# A nanobody against a DUF6471 domain protein

The starting design is a 117-residue nanobody that sits against a largely helical surface of a DUF6471 domain-containing protein from Caulobacterales. Every structure and binding outcome described here is computed, not measured.

Target sequence, possibly one domain of the protein: MTIPVTPVAAAPRVIQKVPVKAILKAELKRRDMTYADLVACLAAQGVTETEANLRNKISRGAFTAAFFIQCLTAIGCDVVQIRPSAPASQE

Starting nanobody: EVQLVESGGGLVQPGGSLTLSCAASGFTFSSYAMAWYRQAPGKKRELVAYIKTGGKPWYMKSVKGRFTISRDNAKNSVYLQMNSLRAEDTAVYYCAALVAGSTTLYWGQGTLVTVSS

Numbering is sequential along each chain and follows no antibody scheme. In the nanobody's CDR2, Y50 and K52 gather around target D32, M33 and D37, while W58 lies against target R31 and G76. From CDR3, L98 and L105 cover an alanine patch formed by target A40, A43 and A44. The framework also takes part: Y37 and W107 meet target A44, L47 touches target I75, and R45 makes a backbone hydrogen bond to target Q45.

Each mutant carries one nanobody substitution and is compared with the baseline, the best design up to that point.

## CDR2 and the target's charged residues

Problem: K52 forms a salt bridge with target D37 and a hydrogen bond to the backbone of target D32. What does K52N do?

Solution: Predicted affinity decreases, and the mutant cannot be placed on the target with confidence. Asparagine is short and neutral, so it probably cannot replace lysine's interactions.

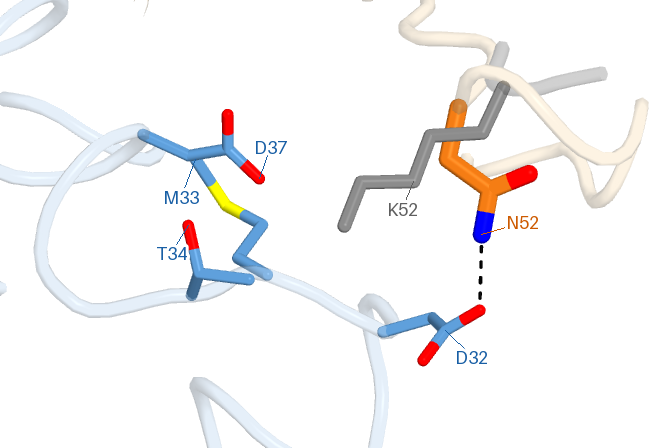
K52N, with the old side chain in gray, the new one in orange, and target D32, M33, T34 and D37 in blue. Throughout, dashed lines are the polar contacts of just the one model drawn; the description keeps to bonds found in a majority of the models.

Problem: W58 rests against target R31 and G76. How does W58N fare?

Solution: The substitution is predicted to be advantageous and enters the baseline. N58 still touches target R31 and now hydrogen bonds to its backbone, while nanobody K61 gains contact with target V79. A small amide may suit this exposed backbone better than a bulky ring.

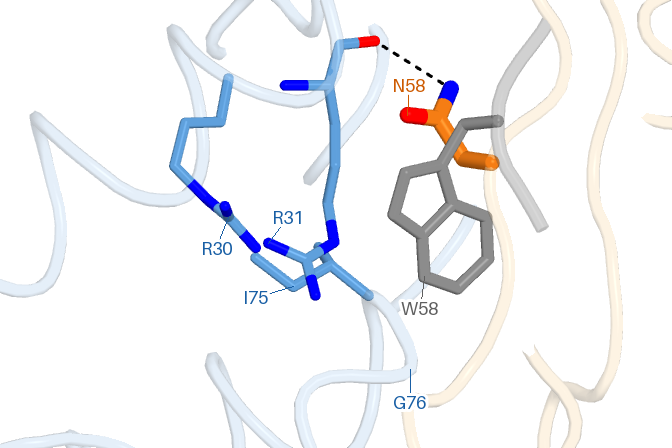
W58N beside target R30, R31, I75 and G76.

## CDR3 along the alanine patch

Problem: S102 only grazes target V39, A40 and A43. What follows from S102G?

Solution: Predicted affinity is far lower, and no reliable pose emerges. Serine's light contacts do not explain this. It may support a loop shape that flexible glycine fails to hold.

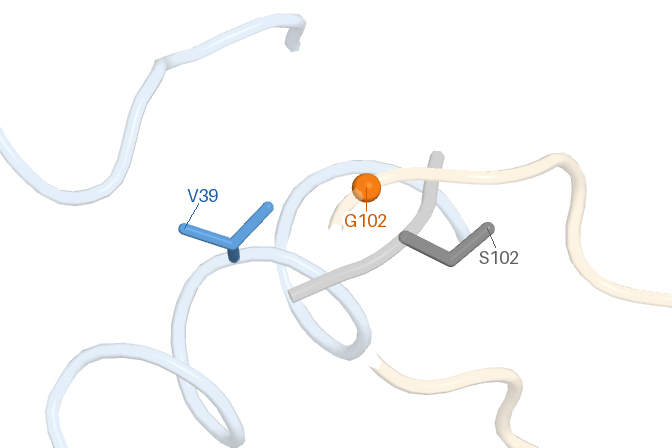
S102G laid onto the earlier design's pose, near target V39.

Problem: L98 lies against target A40 and C41. What is the effect of L98V?

Solution: It is predicted to be severely damaging, leaving the binding geometry uncertain. Valine is a carbon shorter and may not reach this nonpolar surface.

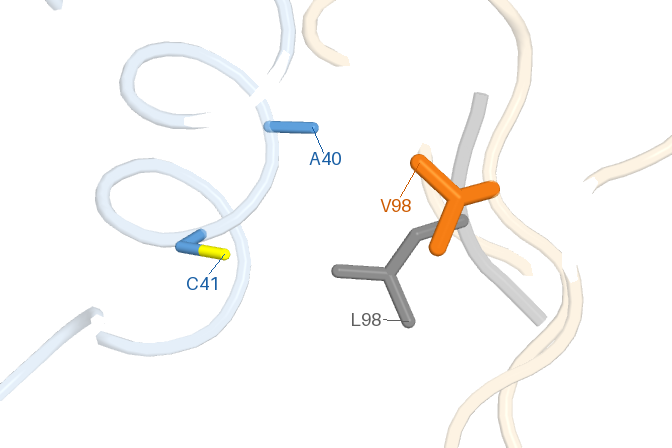
L98V with target A40 and C41.

Problem: L105 covers target A43 and A44 in the baseline. How does L105V compare?

Solution: Predicted affinity increases, and L105V joins W58N in the baseline. Valine touches the same alanines, so the contacts offer no clear explanation. Its compact shape may simply fit more comfortably.

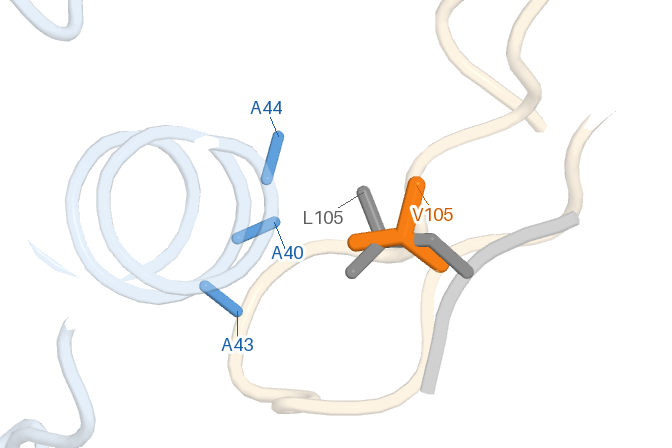
L105V facing target A40, A43 and A44.

Problem: G101 shares a backbone-to-backbone hydrogen bond with target A36. What happens with G101K?

Solution: Predicted affinity is lower. Yet lysine keeps that bond, packs against target A36 and adds a salt bridge to target E51. The cost of ordering and desolvating a long, charged side chain may outweigh these gains.

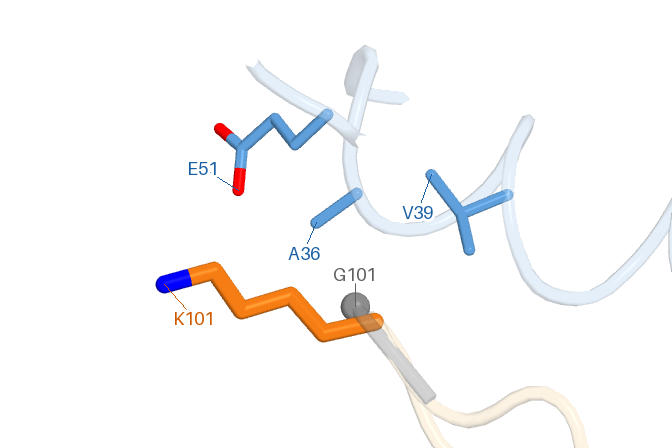
G101K near target A36, V39 and E51.

Problem: V105 contacts target A43 and A44. What does V105I bring?

Solution: Predicted affinity decreases sharply, so valine stays. Isoleucine reaches target A40 as well, and nanobody Y50 gains a hydrogen bond to target D37. Since leucine also trails valine, the site seems to prefer less bulk, even when a larger residue touches more.

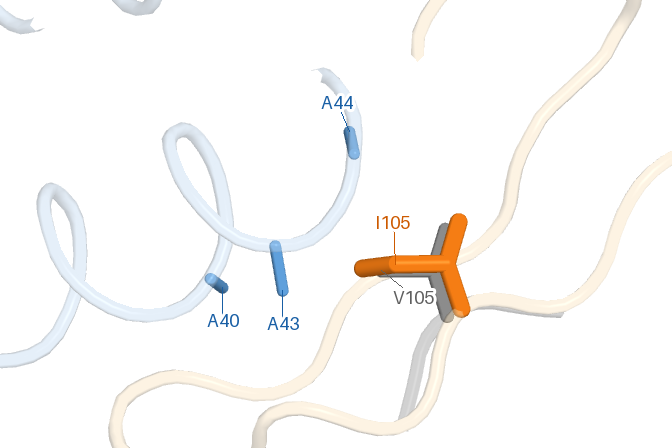
V105I against target A40, A43 and A44.

## Around target M33, A36 and D37

Problem: Y50 leans on target M33. How does Y50L fare?

Solution: It is predicted to be tolerated, with no clear gain, and the baseline keeps tyrosine. Leucine still contacts target M33, and nanobody K56 now touches target D32. Nonpolar packing appears to matter more here than the ring or its hydroxyl.

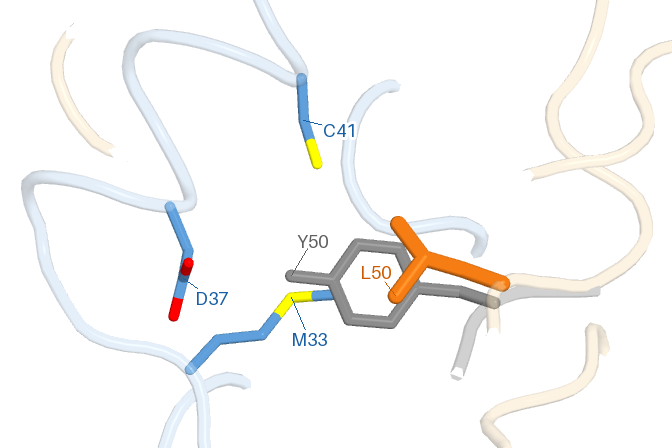
Y50L with target M33, D37 and C41.

Problem: A100 sits against target A36. What comes of A100F?

Solution: The mutant's predicted affinity is much lower. Phenylalanine still meets target A36, but nanobody T103 loses contact with target A43, suggesting that the ring displaces part of CDR3.

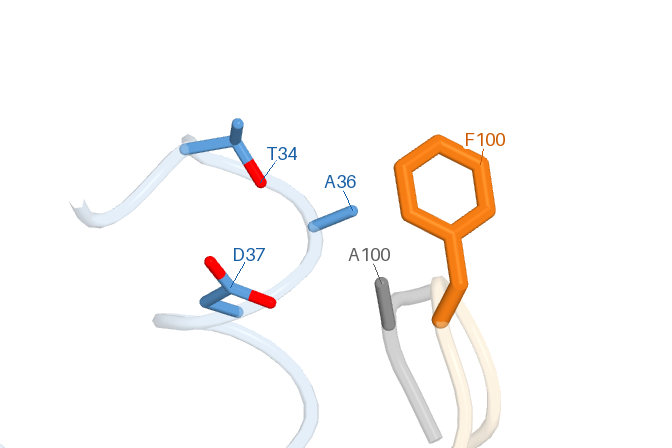
A100F beside target T34, A36 and D37.

Problem: A100M puts a flexible side chain at the same contact with target A36. What is the result?

Solution: Predicted affinity decreases. Methionine lies against target D37 instead. Nanobody Y50 gains packing and a hydrogen bond with that aspartate, while L98 loses target C41. Accommodating the longer chain probably disturbs nearby packing.

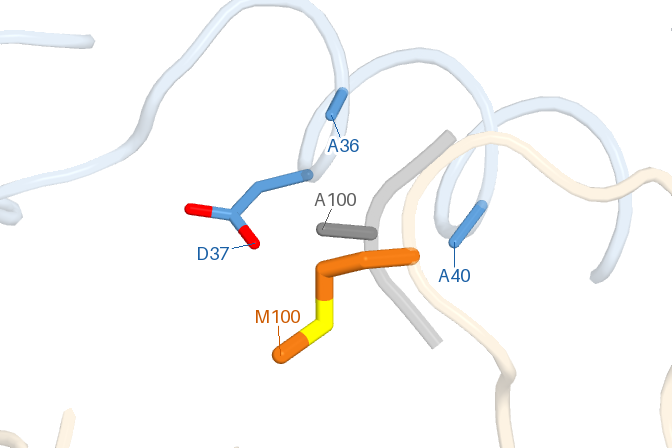
A100M near target A36, D37 and A40.

Problem: A100V swaps the methyl group touching target A36 for a branched side chain. How does it compare?

Solution: This substitution is predicted to be damaging. Valine touches target A36 and D37, and nanobody Y50 packs and hydrogen bonds with that aspartate, but K52 loses its bond to the backbone of target D32. Even modest bulk may unsettle neighbouring CDR2.

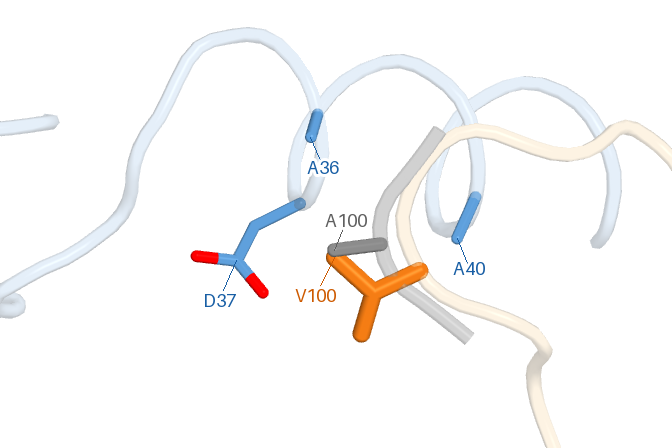
A100V with target A36, D37 and A40.

## Around target A40

Problem: S102 brushes target V39, A40 and A43. What does S102F do?

Solution: Predicted affinity decreases greatly, and the complex has no dependable pose. With glycine also disfavored, the loop may need serine's combination of small size and polarity.

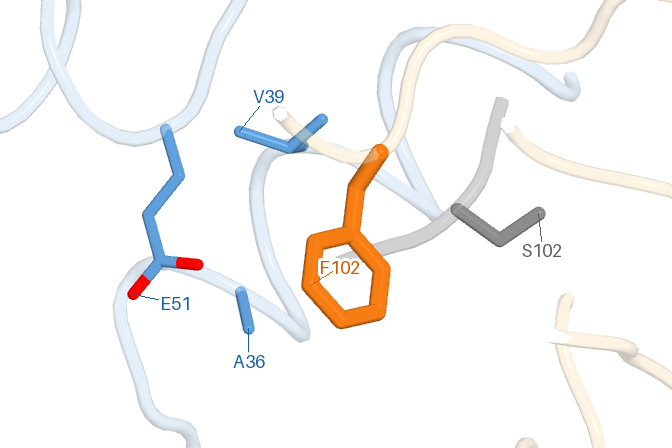
S102F near target A36, V39 and E51.

Problem: L98 touches target A40 and C41. What follows from L98F?

Solution: Predicted affinity is far lower. Phenylalanine touches the same residues, so contacts alone do not account for the loss. Taken with L98V, the result suggests a space matched to leucine's length and shape.

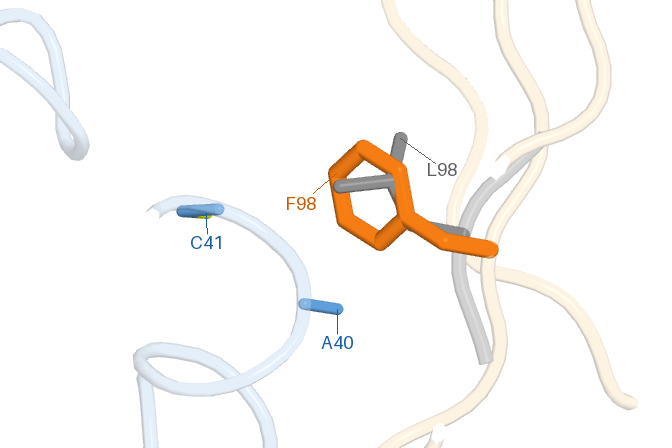
L98F facing target A40 and C41.

## Across CDR2 and CDR3

Problem: K52 packs against target D37, forms a salt bridge with it and hydrogen bonds to the backbone of target D32. How does K52R fare?

Solution: It is predicted to be damaging. Arginine keeps both polar interactions but loses the packing against target D37, which now hydrogen bonds to nanobody Y50. Charge alone seems insufficient, and lysine's slimmer shape may also count.

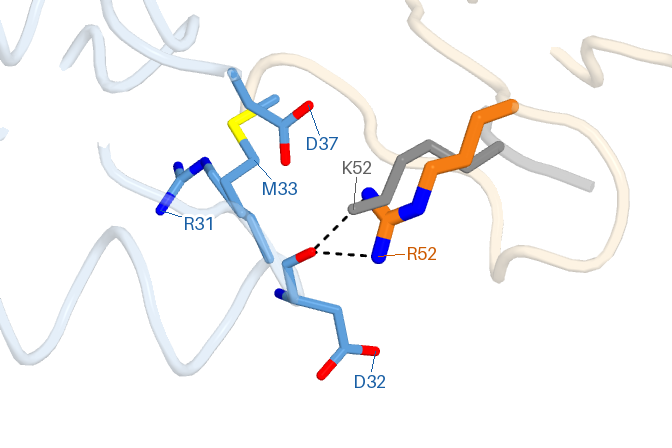
K52R among target R31, D32, M33 and D37.

Problem: T103 rests on target A43. What is the effect of T103I?

Solution: Predicted affinity is lower. Isoleucine keeps that contact and adds target T48, which leaves the loss unexplained. Threonine's hydroxyl may be better suited to this part of the loop.

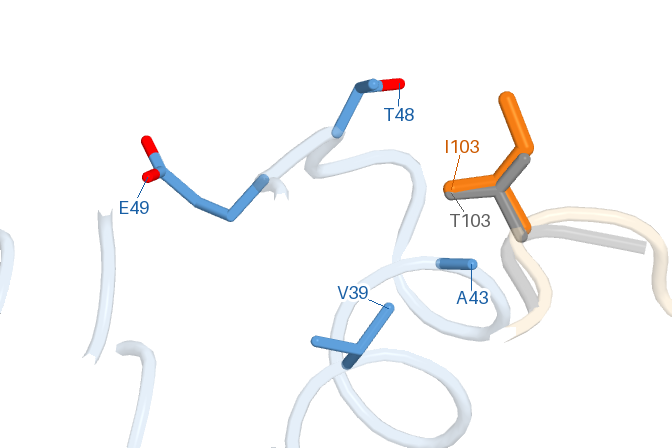
T103I with target V39, A43, T48 and E49.

Problem: G101 meets target A36 through a hydrogen bond between their backbones. What happens with G101A?

Solution: Predicted affinity is essentially unchanged, and glycine remains in the baseline. Alanine preserves the bond and adds packing against target A36. A methyl group apparently fits without lysine's cost, but contributes little.

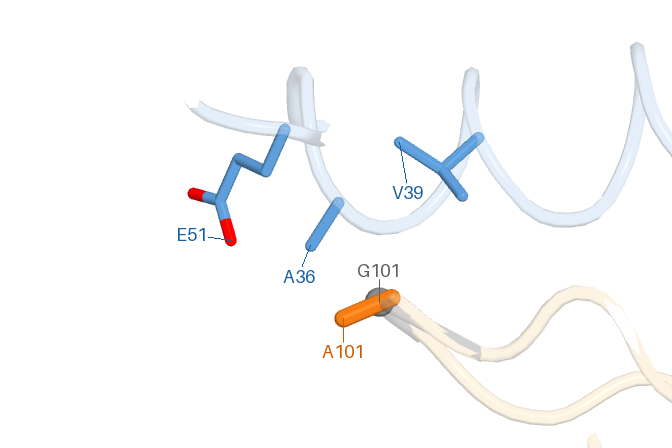
G101A beside target A36, V39 and E51.

Problem: V99 makes only glancing contact with target A40. What does V99K do?

Solution: Predicted affinity is higher, and this mutant becomes the baseline. Lysine also scarcely reaches target A40, so direct contacts do not explain the gain. It may favor a useful loop shape or complement the target's acidic residues from a distance.

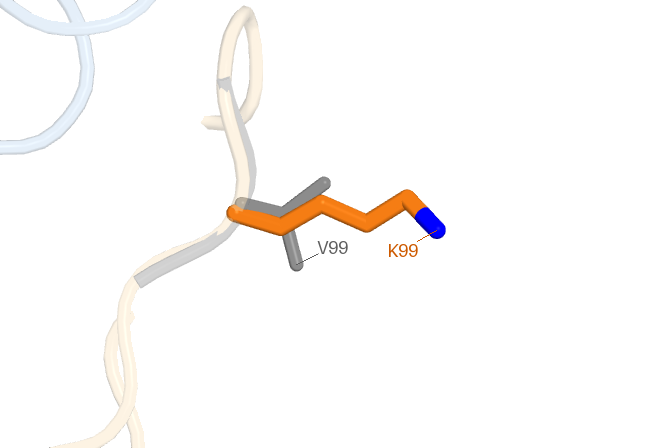
V99K, with no target residue close enough to be drawn.

Problem: S102 lies at the fringe of target V39, A40 and A43. How does S102L compare?

Solution: The substitution is predicted to be highly damaging, and the mutant's placement is unresolved. Like glycine and phenylalanine, leucine lacks a hydroxyl, which is consistent with serine having a structural role.

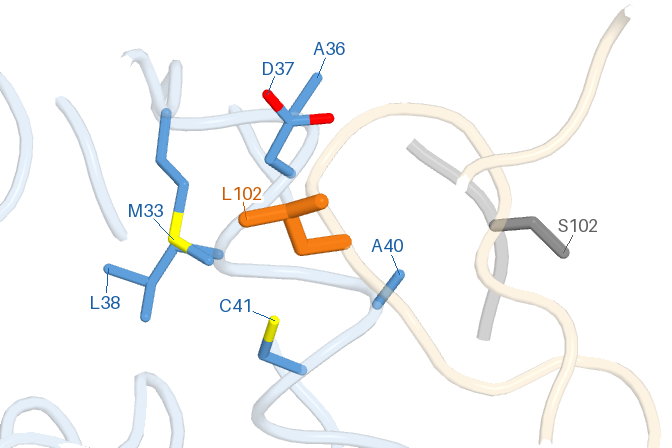
S102L laid onto the earlier design's pose, with target M33, A36, D37, L38, A40 and C41.

Problem: A100 packs against target A36. What comes of A100D?

Solution: Predicted affinity decreases steeply. The new carboxylate lies close to target D37, and repulsion probably shifts the interface. Nanobody K52 loses its packing against that aspartate, N58 its hydrogen bond to the backbone of target R31, and L98 its contact with target C41.

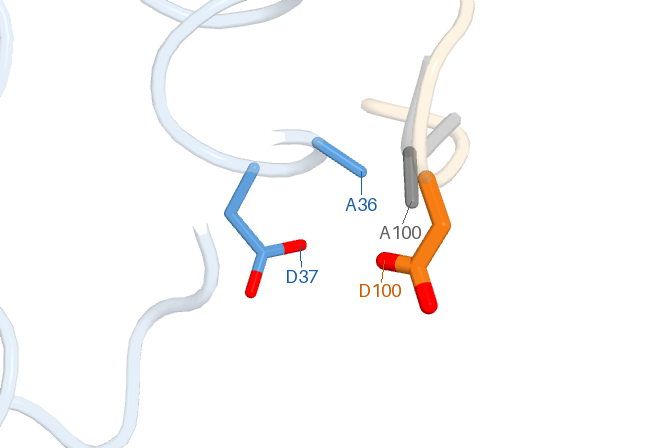
A100D next to target A36 and D37.

## The whole interface

The best design of the series is W58N/V99K/L105V, whose predicted affinity is far higher than that of the starting design.

Final nanobody: EVQLVESGGGLVQPGGSLTLSCAASGFTFSSYAMAWYRQAPGKKRELVAYIKTGGKPNYMKSVKGRFTISRDNAKNSVYLQMNSLRAEDTAVYYCAALKAGSTTVYWGQGTLVTVSS

Its interface is modelled with confidence and includes a framework segment lying along a target loop. Nanobody M60 packs against target D78, K61 and S62 make backbone hydrogen bonds to that aspartate, and K61 also touches target V79.

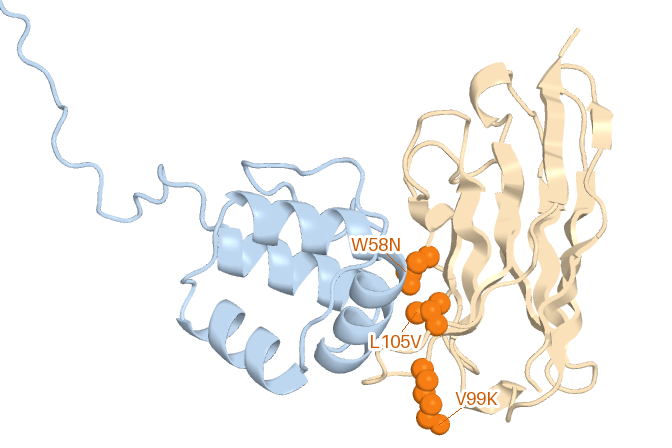
The final complex, with the target in pale blue, the nanobody in pale orange, and the side chains of W58N/V99K/L105V as orange spheres.

Over the target's alanine-rich helical surface, the predictions favor closely sized nonpolar side chains: leucine at nanobody position 98, alanine at 100 and valine at 105. Framework Y37 and W107 complete the cover of target A44, and L47 meets target I75 and G76, although no mutant tests these residues.

Near target R31, D32 and D37, they favor specific polar partners: lysine at nanobody position 52 for the salt bridge and a bond to the target backbone, and asparagine at 58 for another such bond. Position 50 accepts tyrosine or leucine, and 101 accepts glycine or alanine. Lysine at 99 and serine at 102 are preferred despite hardly touching the target.

The predictions argue against extra bulk at nanobody positions 100 and 105, negative charge beside target D37, and replacing nanobody L98 or S102. Added contacts, as in G101K, V105I and T103I, can accompany lower predicted affinity, so this target appears to reward a close fit more than a longer reach.